# Side-chain replacements in a minibinder against an F5/8 type C domain-containing protein

Target, from an Actinomycetes F5/8 type C domain-containing protein: MAGGTLPNQATLSNAQTGNGVSTNVADRGGVTERPALLKITTTVGATPTCTYAIEGSADGTSWFPVAYADSATPETVSVATFQLTTATTTYKILRPDQPWRFVRLAYSANTNVTNSADVTIF

Starting minibinder, 66 residues: DNYLFSWFGGFSLRRLEMMRRSIRNFLRMAEGFEADSKEERREKKELLRIIRRFLRAVERRIEALQ

Here is the predicted structure of the unmutated complex.
Amino acid sequence: MAGGTLPNQATLSNAQTGNGVSTNVADRGGVTERPALLKITTTVGATPTCTYAIEGSADGTSWFPVAYADSATPETVSVATFQLTTATTTYKILRPDQPWRFVRLAYSANTNVTNSADVTIF
Amino acid sequence: DNYLFSWFGGFSLRRLEMMRRSIRNFLRMAEGFEADSKEERREKKELLRIIRRFLRAVERRIEALQ
Repeated sequence: MAGGTLPNQATLSNAQTGNGVSTNVADRGGVTERPALLKITTTVGATPTCTYAIEGSADGTSWFPVAYADSATPETVSVATFQLTTATTTYKILRPDQPWRFVRLAYSANTNVTNSADVTIF
Repeated sequence: DNYLFSWFGGFSLRRLEMMRRSIRNFLRMAEGFEADSKEERREKKELLRIIRRFLRAVERRIEALQ
């Protein structure tokens, strides 16, 4: 982290363990036309695995998959869940112009993975 | 519902230009953050690399539409 929090950054999870949704949601407000960067930093215990869904909501109640791209292939989009199995930092680019004001992560099948995550809106 | 689709399919030139401006503005602000440790400098470098790669993809699409 460069001397403090990056501009327009919202925390989803701070060292969160187990299954469930991120303790916080990111509120994009009126900036849904802008892309965002999701950052997930994992620490791990033995035989680690965790499944992630990136979810968006217009009203904070009903949640749907958010379209994203891997940072290595920013032109290709997916809505699929993904798995992380190592201690690493992972980036996903969130597609703009989706109707979802709110964004969160859902963690499932979590074995020995601790998740810290944030969203930066460009 | 797992499916793939292009980021830029259906985006107008005007929408892409707005995205380019927004990404450029963010890069300017992010480049101005002072990293205090070797680890923070490494993370800043990686973040900027990712965002610059995304900017290039947007710029290529704009060129294709002109």

The site combined a largely nonpolar surface on the target (L6, P7, P35, L37, Y91, I93, F122) with loops bearing E75, V77, R95 and D97. The binder laid two helices over the former and its N-terminal loop along the latter. All structures and binding outcomes described here came from computation, not experiment.

Each candidate was built from and compared with the reference, the best design up to that point, which was initially the starting sequence. Replacements always refer to the binder.

## 1. S6W/R15N/D36S/F54M

As a result of S6W/R15N/D36S/F54M, much predicted affinity was lost. In the reference, binder R15 formed a salt bridge with target D97, and F54 on helix 2 rested against target P35, I93 and F122. The candidate could not be placed reliably, but removing the charge and the aromatic ring plausibly weakened both patches.

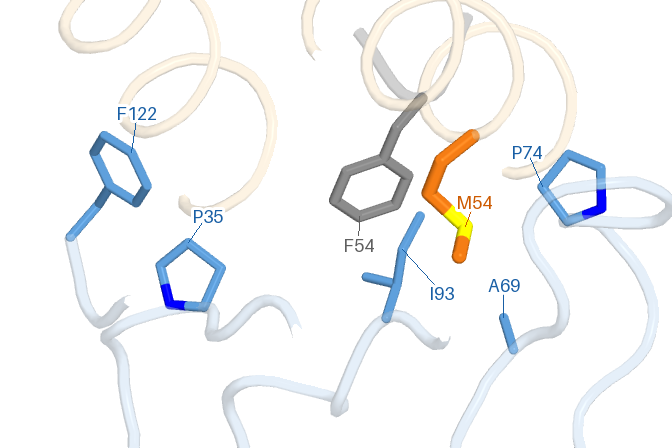
F54M near target P35, I93 and F122, with the old side chain gray, the new one orange and target residues blue. The close-ups each come from a single predicted structure, whose polar contacts are dashed; only those that persist from model to model count as bonds in the text.

## 2. R15L/M19R/E40Q/F54L

With R15L/M19R/E40Q/F54L installed, the design was predicted to be an inferior binder. Its binding geometry was uncertain. Leucine could reproduce neither the salt bridge of binder R15 nor the flat face of F54, and M19R put a charge where methionine had touched target P96. Any of these could have contributed.

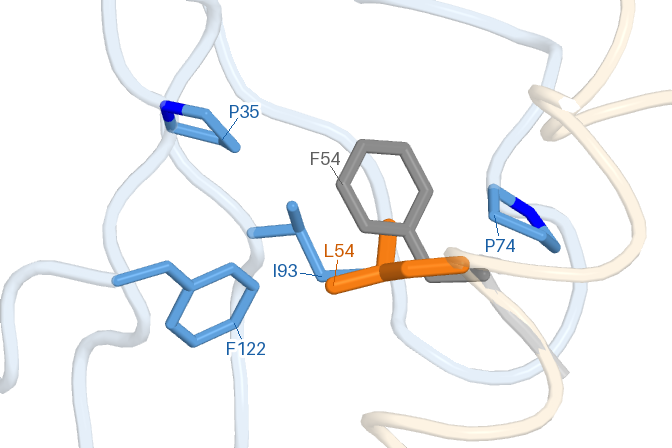
F54L laid onto the reference pose, beside target P35, P74, I93 and F122.

## 3. S22F/F26L/E46Y/I50N

Binding was modelled for S22F/F26L/E46Y/I50N, which hurt it severely. On helix 1, S22 had hydrogen-bonded to the backbone of target F122, and binder F26 had covered target T120 and F122. On helix 2, I50 had met target S71 and Y91. No dependable complex emerged, though shrinking F26 and making position 50 polar may have cost nonpolar packing.

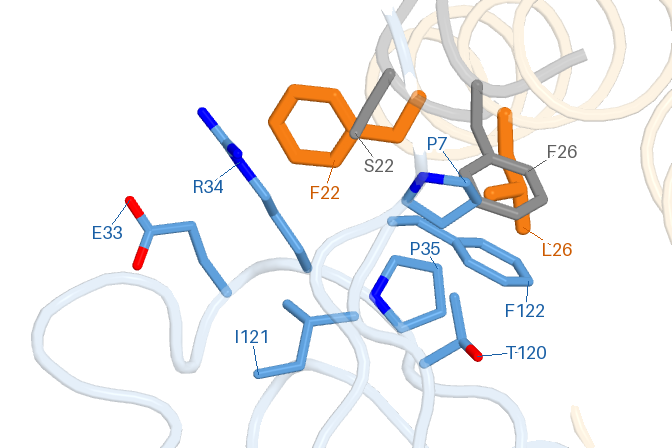
F26L and S22F with target P7, R34, T120 and F122.

## 4. D1M/R15H/M19Q/I51Y

Predicted affinity fell sharply as a result of D1M/R15H/M19Q/I51Y. Binder I51 had lain against target F122, where a larger, hydroxyl-bearing tyrosine might fit poorly. Histidine, mostly uncharged at neutral pH, was also an unlikely substitute for arginine opposite target D97. The new contacts remained unresolved.

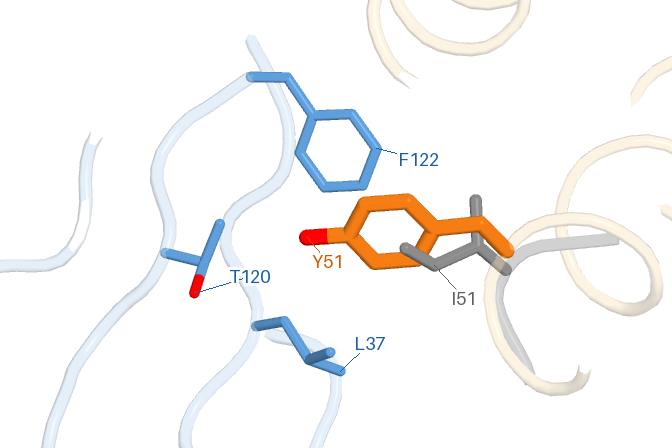
I51Y beside target L37, T120 and F122.

## 5. S6R/W7L/S22D/I62L

With S6R/W7L/S22D/I62L in place, the binder was expected to be far inferior. Its W7 had nestled among target A69, E75, V77 and residues I93 to P96, whereas binder S6 only grazed the surface. Branched leucine may have suited that recess poorly, and target R95 may have repelled the new arginine, but the model was too uncertain to test either idea.

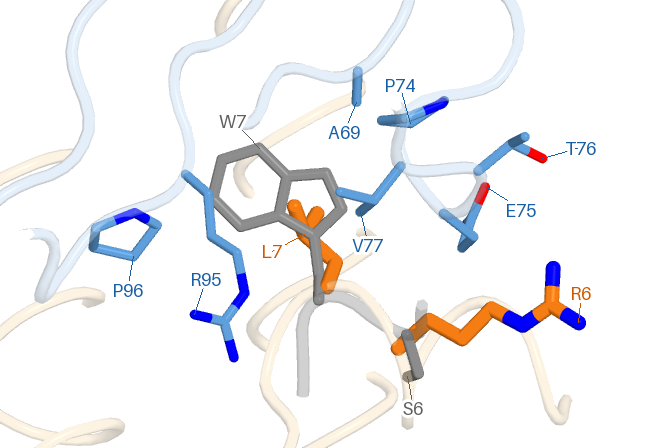
W7L and S6R among target A69, E75, V77, R95 and P96.

## 6. Y3F/M18K/F26S/A57Y

When Y3F/M18K/F26S/A57Y was evaluated, it hurt predicted binding. F26S removed the ring that had covered target T120 and F122, while A57Y added bulk where alanine had sat against target E75. Without a trustworthy placement, a gap and a clash both remained possible causes.

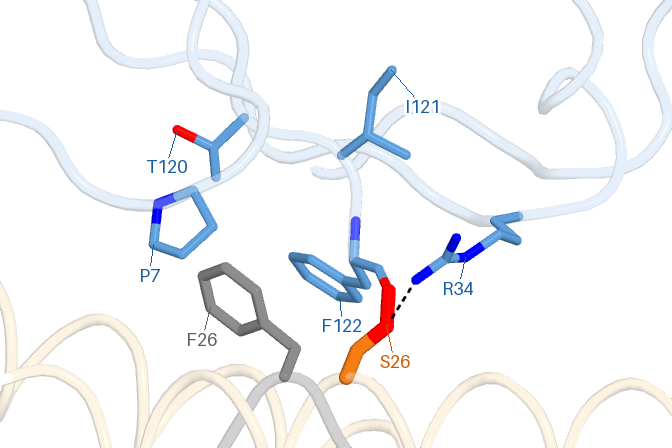
F26S facing target P7, T120 and F122.

## 7. I50L/A57G

As a result of I50L/A57G, computed affinity was lost. Leucine shifted the branch point of a side chain that had met target S71 and Y91, and glycine removed the methyl group next to target E75. Glycine also tends to destabilize helices, so helix 2 may have loosened, although no clear bound arrangement was obtained.

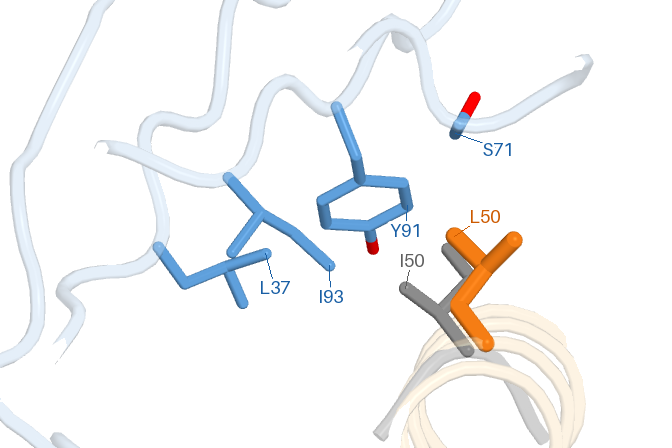
I50L with target L37, S71, Y91 and I93.

## 8. M19K/F26W

Carrying M19K/F26W, the design was predicted to be a much poorer binder. Lysine brought a charge to a position that had contacted target P96, and tryptophan may have been too large for the space over target T120 and F122. The binder's position was poorly defined, and the two effects could not be separated.

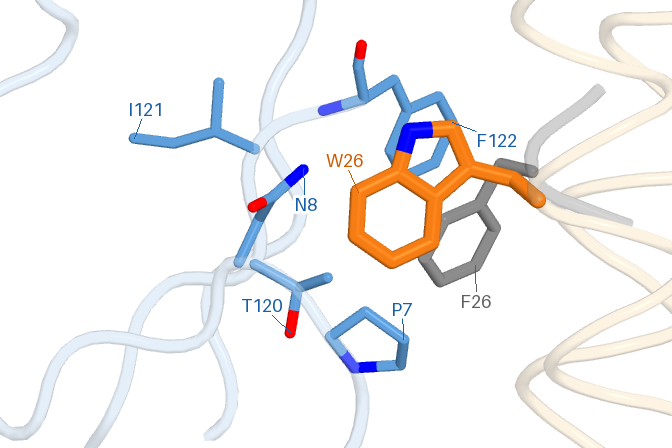
F26W near target P7, N8, T120 and F122.

## 9. N2W/F26W/E34I/L47V

Binding was computed for N2W/F26W/E34I/L47V, which weakened it. Binder N2 and E34 had made little or no contact, so suspicion fell on the recurring F26W and on L47V, which shortened a side chain that had reached target L6, L37 and Y91. The candidate's own contacts could not be assigned.

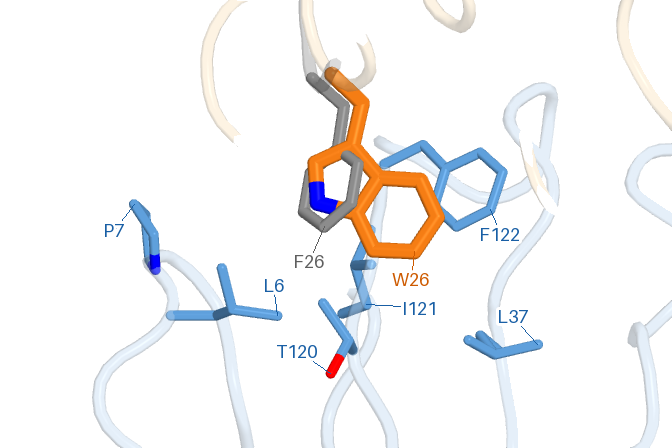
F26W with target L6, P7, L37, T120 and F122.

## 10. N2Q/F5I/E40R/R53Y

N2Q/F5I/E40R/R53Y resulted in a large loss of predicted affinity. Binder R53 had hydrogen-bonded to the backbone of target A72, an interaction that a rigid tyrosine might not reproduce. Binder F5 had paired its backbone with target V77, which isoleucine could also do in principle, though with different side-chain packing. No reliable structure settled the cause.

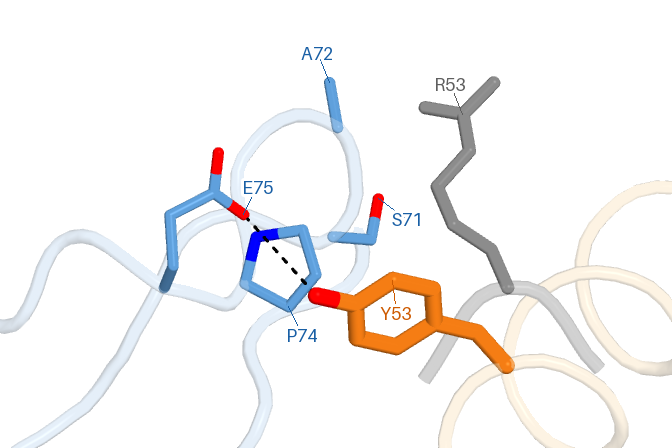
R53Y beside target S71, A72, P74 and E75.

## 11. F5M/F11D/E34I/A35G

With F5M/F11D/E34I/A35G installed, the binder was modelled as inferior. Its F11 had leaned on target P96 and D97. Aspartate gave up that nonpolar surface and may have been repelled by target D97, an inference drawn from the reference because the candidate's docking was ambiguous.

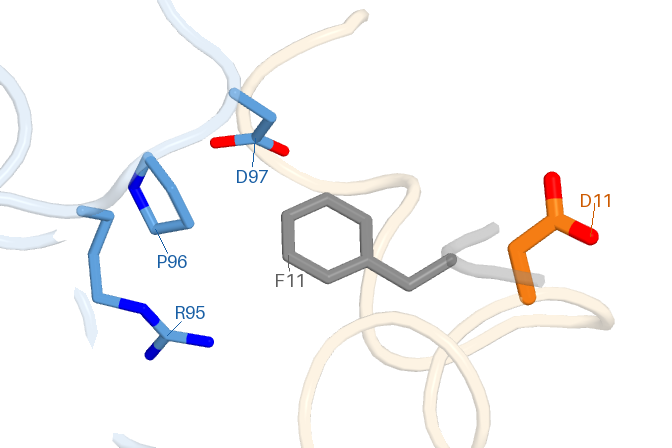
F11D next to target R95, P96 and D97.

## 12. L4S/F5L/F33R/F54D

On evaluation, L4S/F5L/F33R/F54D greatly impaired predicted binding. Charged residues replaced both binder F33, which had covered target T5, L6 and P7, and binder F54. Burying a carboxylate against target P35, I93 and F122 would probably be costly, although no credible bound model was available.

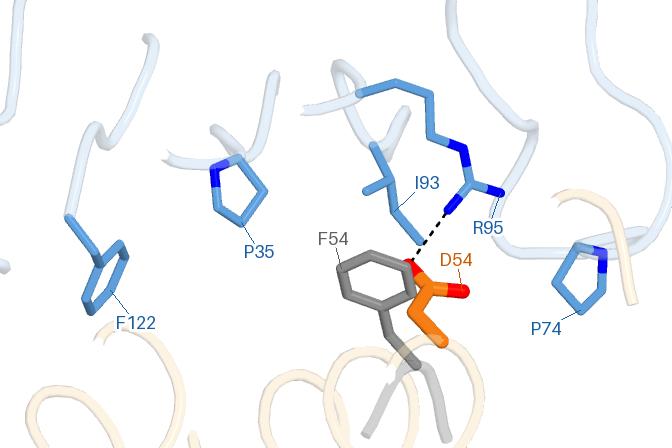
F54D amid target P35, P74, I93 and F122.

## 13. W7F/F54Y

As a result of W7F/F54Y, expected affinity declined. Both positions stayed aromatic, yet the binder could not be positioned with confidence. Phenylalanine may have fitted differently from tryptophan between target V77 and R95, or the tyrosine hydroxyl may have been unfavorable near target P35 and I93. The starting design remained the reference.

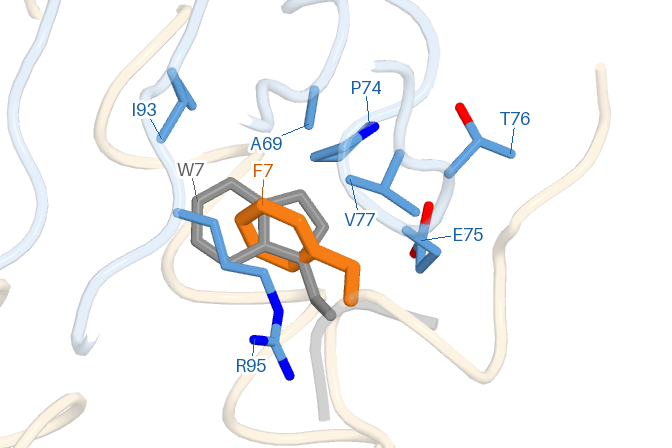
W7F among target E75, V77, I93 and R95.

## 14. W7M/F11M

With W7M/F11M installed, the design was predicted to be a far superior binder, and it became the reference. Binder M7 kept tryptophan's contacts with target E75, V77, I93 and R95, gave up A69, L94 and P96, and reached P74. Its backbone also formed hydrogen bonds with the backbone of target E75 and with R95. Binder M11 still touched target P96 but no longer D97.

Elsewhere, the backbones of binder S6 and G9 gained hydrogen bonds to target R95, and binder R15 gained one to the backbone of target E33, while binder S22 lost its bond to target F122. Flexible, unbranched methionine may have let the loop settle in a way that leucine or an aromatic ring at position 7 did not. Neither replacement was tested alone, however.

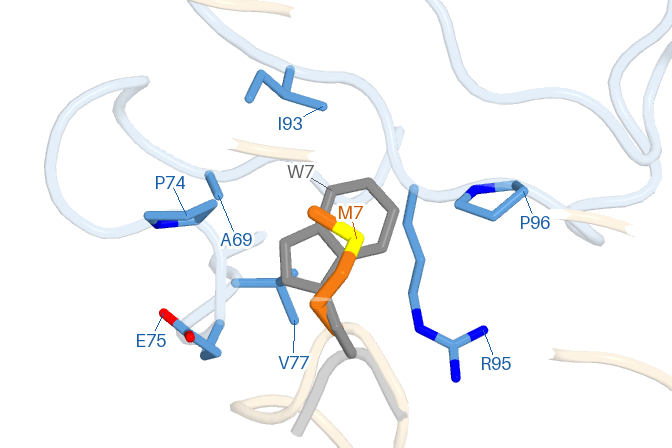
W7M with target P74, E75, V77, I93 and R95.

## 15. I23R/F33Y/E40D/L48F

Binding was modelled for I23R/F33Y/E40D/L48F, which hurt it badly relative to the new reference. Binder I23 had contacted target F122, while binder F33, E40 and L48 had lined the target segment from T5 to P7. A charge at the former site or extra bulk at the latter could have disrupted packing, but the resulting geometry was indeterminate.

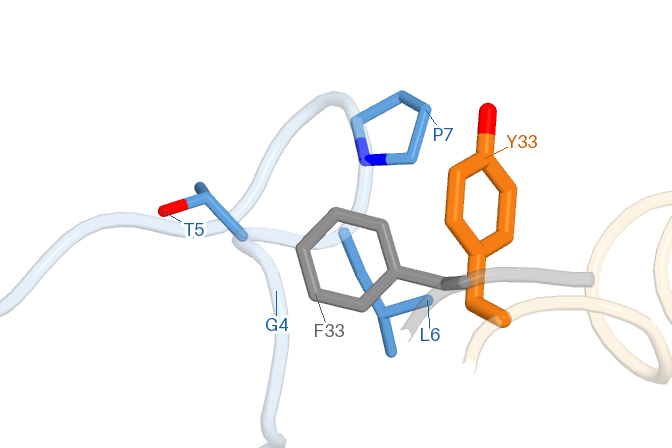
F33Y along target G4, T5, L6 and P7.

## 16. R53K/F54Y

As a result of R53K/F54Y, predicted affinity was lost. Binder K53 stayed against target A72, adding a hydrogen bond to its backbone and a contact with P74. Binder Y54 retained target P35, I93 and F122 but not P74. Farther away, binder F26 parted from target P7, and binder L47 from target L37 and Y91, losses that may have outweighed the new bond. F54Y had also featured in candidate 13, making it a suspect, though it was never isolated.

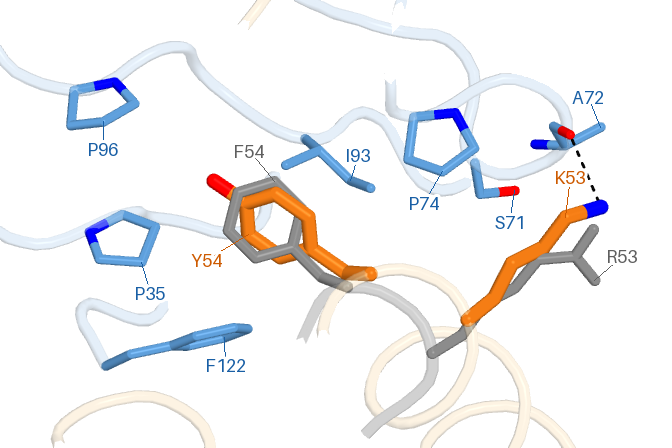
F54Y and R53K near target P35, A72, P74, I93 and F122.

## 17. G9S/S22N/R53Y/F54W

With G9S/S22N/R53Y/F54W in place, the binder was expected to be markedly inferior. Local contacts explained little: binder S9 kept the backbone bond to target R95, binder N22 remained peripheral, and W54 met the same residues as phenylalanine. Binder Y53 touched target P74 instead of A72. However, binder R15 lost its bond to target E33, and binder F26 and L47 separated from target P7 and Y91, respectively. The larger rings may have displaced the helices.

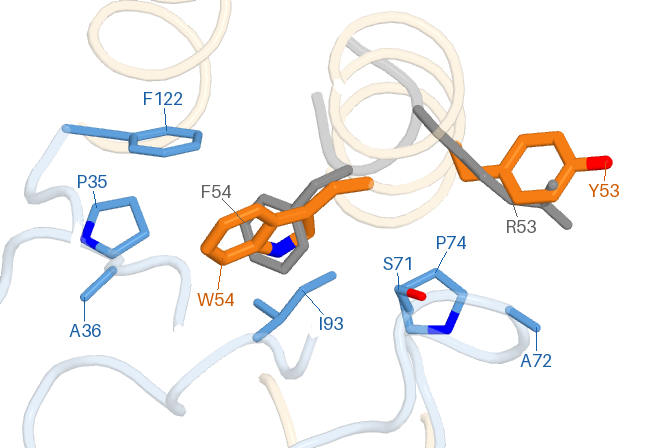
F54W and R53Y beside target P35, A72, P74, I93 and F122.

## 18. L4E/S6H/M29E/I50V

Binding was computed for L4E/S6H/M29E/I50V, which helped it, and the replacements were kept. Binder H6 preserved the backbone bond to target R95 and added packing against target E75. Binder V50 held on to target L37 and Y91 while releasing S71 and I93. Binder E29 touched target P7 as methionine had, and binder E4 only skirted target V77 and R95, although its charge complemented that arginine.

Binder M19 also gained contact with target P35, and binder A57 shifted from target E75 to P74. The compact, nonpolar valine may have let the helices seat better, but no single replacement could be credited.

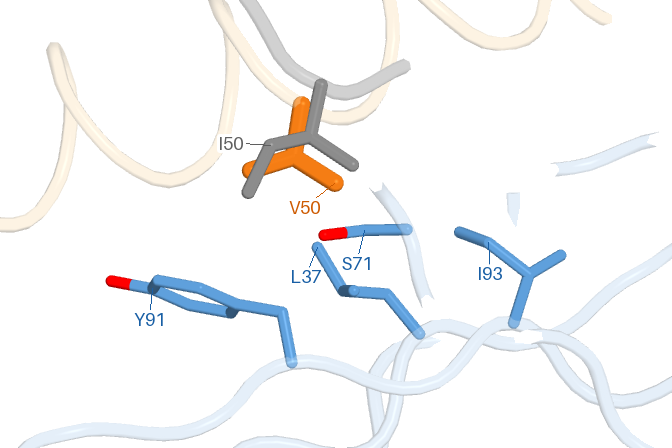
I50V facing target L37, S71, Y91 and I93.

## Final design and predicted preferences of the target

The best design was candidate 18, which carried L4E/S6H/W7M/F11M/M29E/I50V relative to the start. It was predicted to bind far better than the starting design, with a confidently modelled interface.

Final sequence: DNYEFHMFGGMSLRRLEMMRRSIRNFLREAEGFEADSKEERREKKELLRVIRRFLRAVERRIEALQ

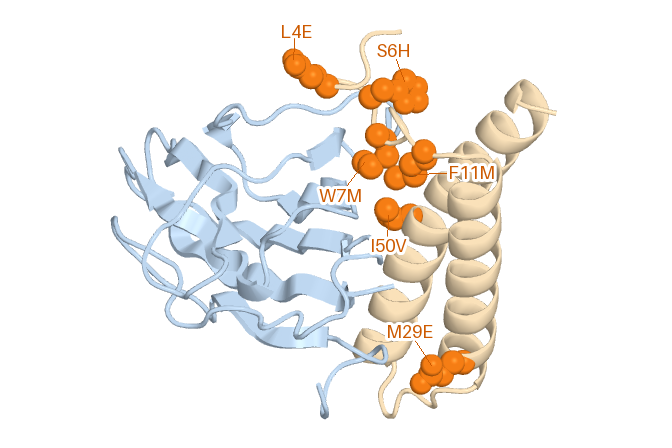
The whole final complex, with the target pale blue, the binder pale orange and side chains that differ from the start as orange spheres.

The predictions favored a closely fitted hydrophobic face on the binder. This comprised F26 over target L6, P7, T120 and F122, binder F33 along target T5 to P7, and binder F54 against target P35, P74, I93 and F122. Aliphatic binder residues I23, L47, V50 and I51 completed the cover of target L37, Y91 and F122.

In the binder's N-terminal loop, they favored methionines at positions 7 and 11, taken together, with a backbone able to hydrogen-bond to target E75, V77 and R95. Around the rim, the best design retained complementary charges, with binder R15, E43 and R60 paired to target D97, K39 and E75, respectively.

The predictions disfavored candidates that replaced binder F26 or F54, even with another aromatic residue, removed R15, or put charged or polar groups at positions 11, 19, 23, 33 or 50. Because replacements always came in groups, these preferences describe combinations more securely than individual residues.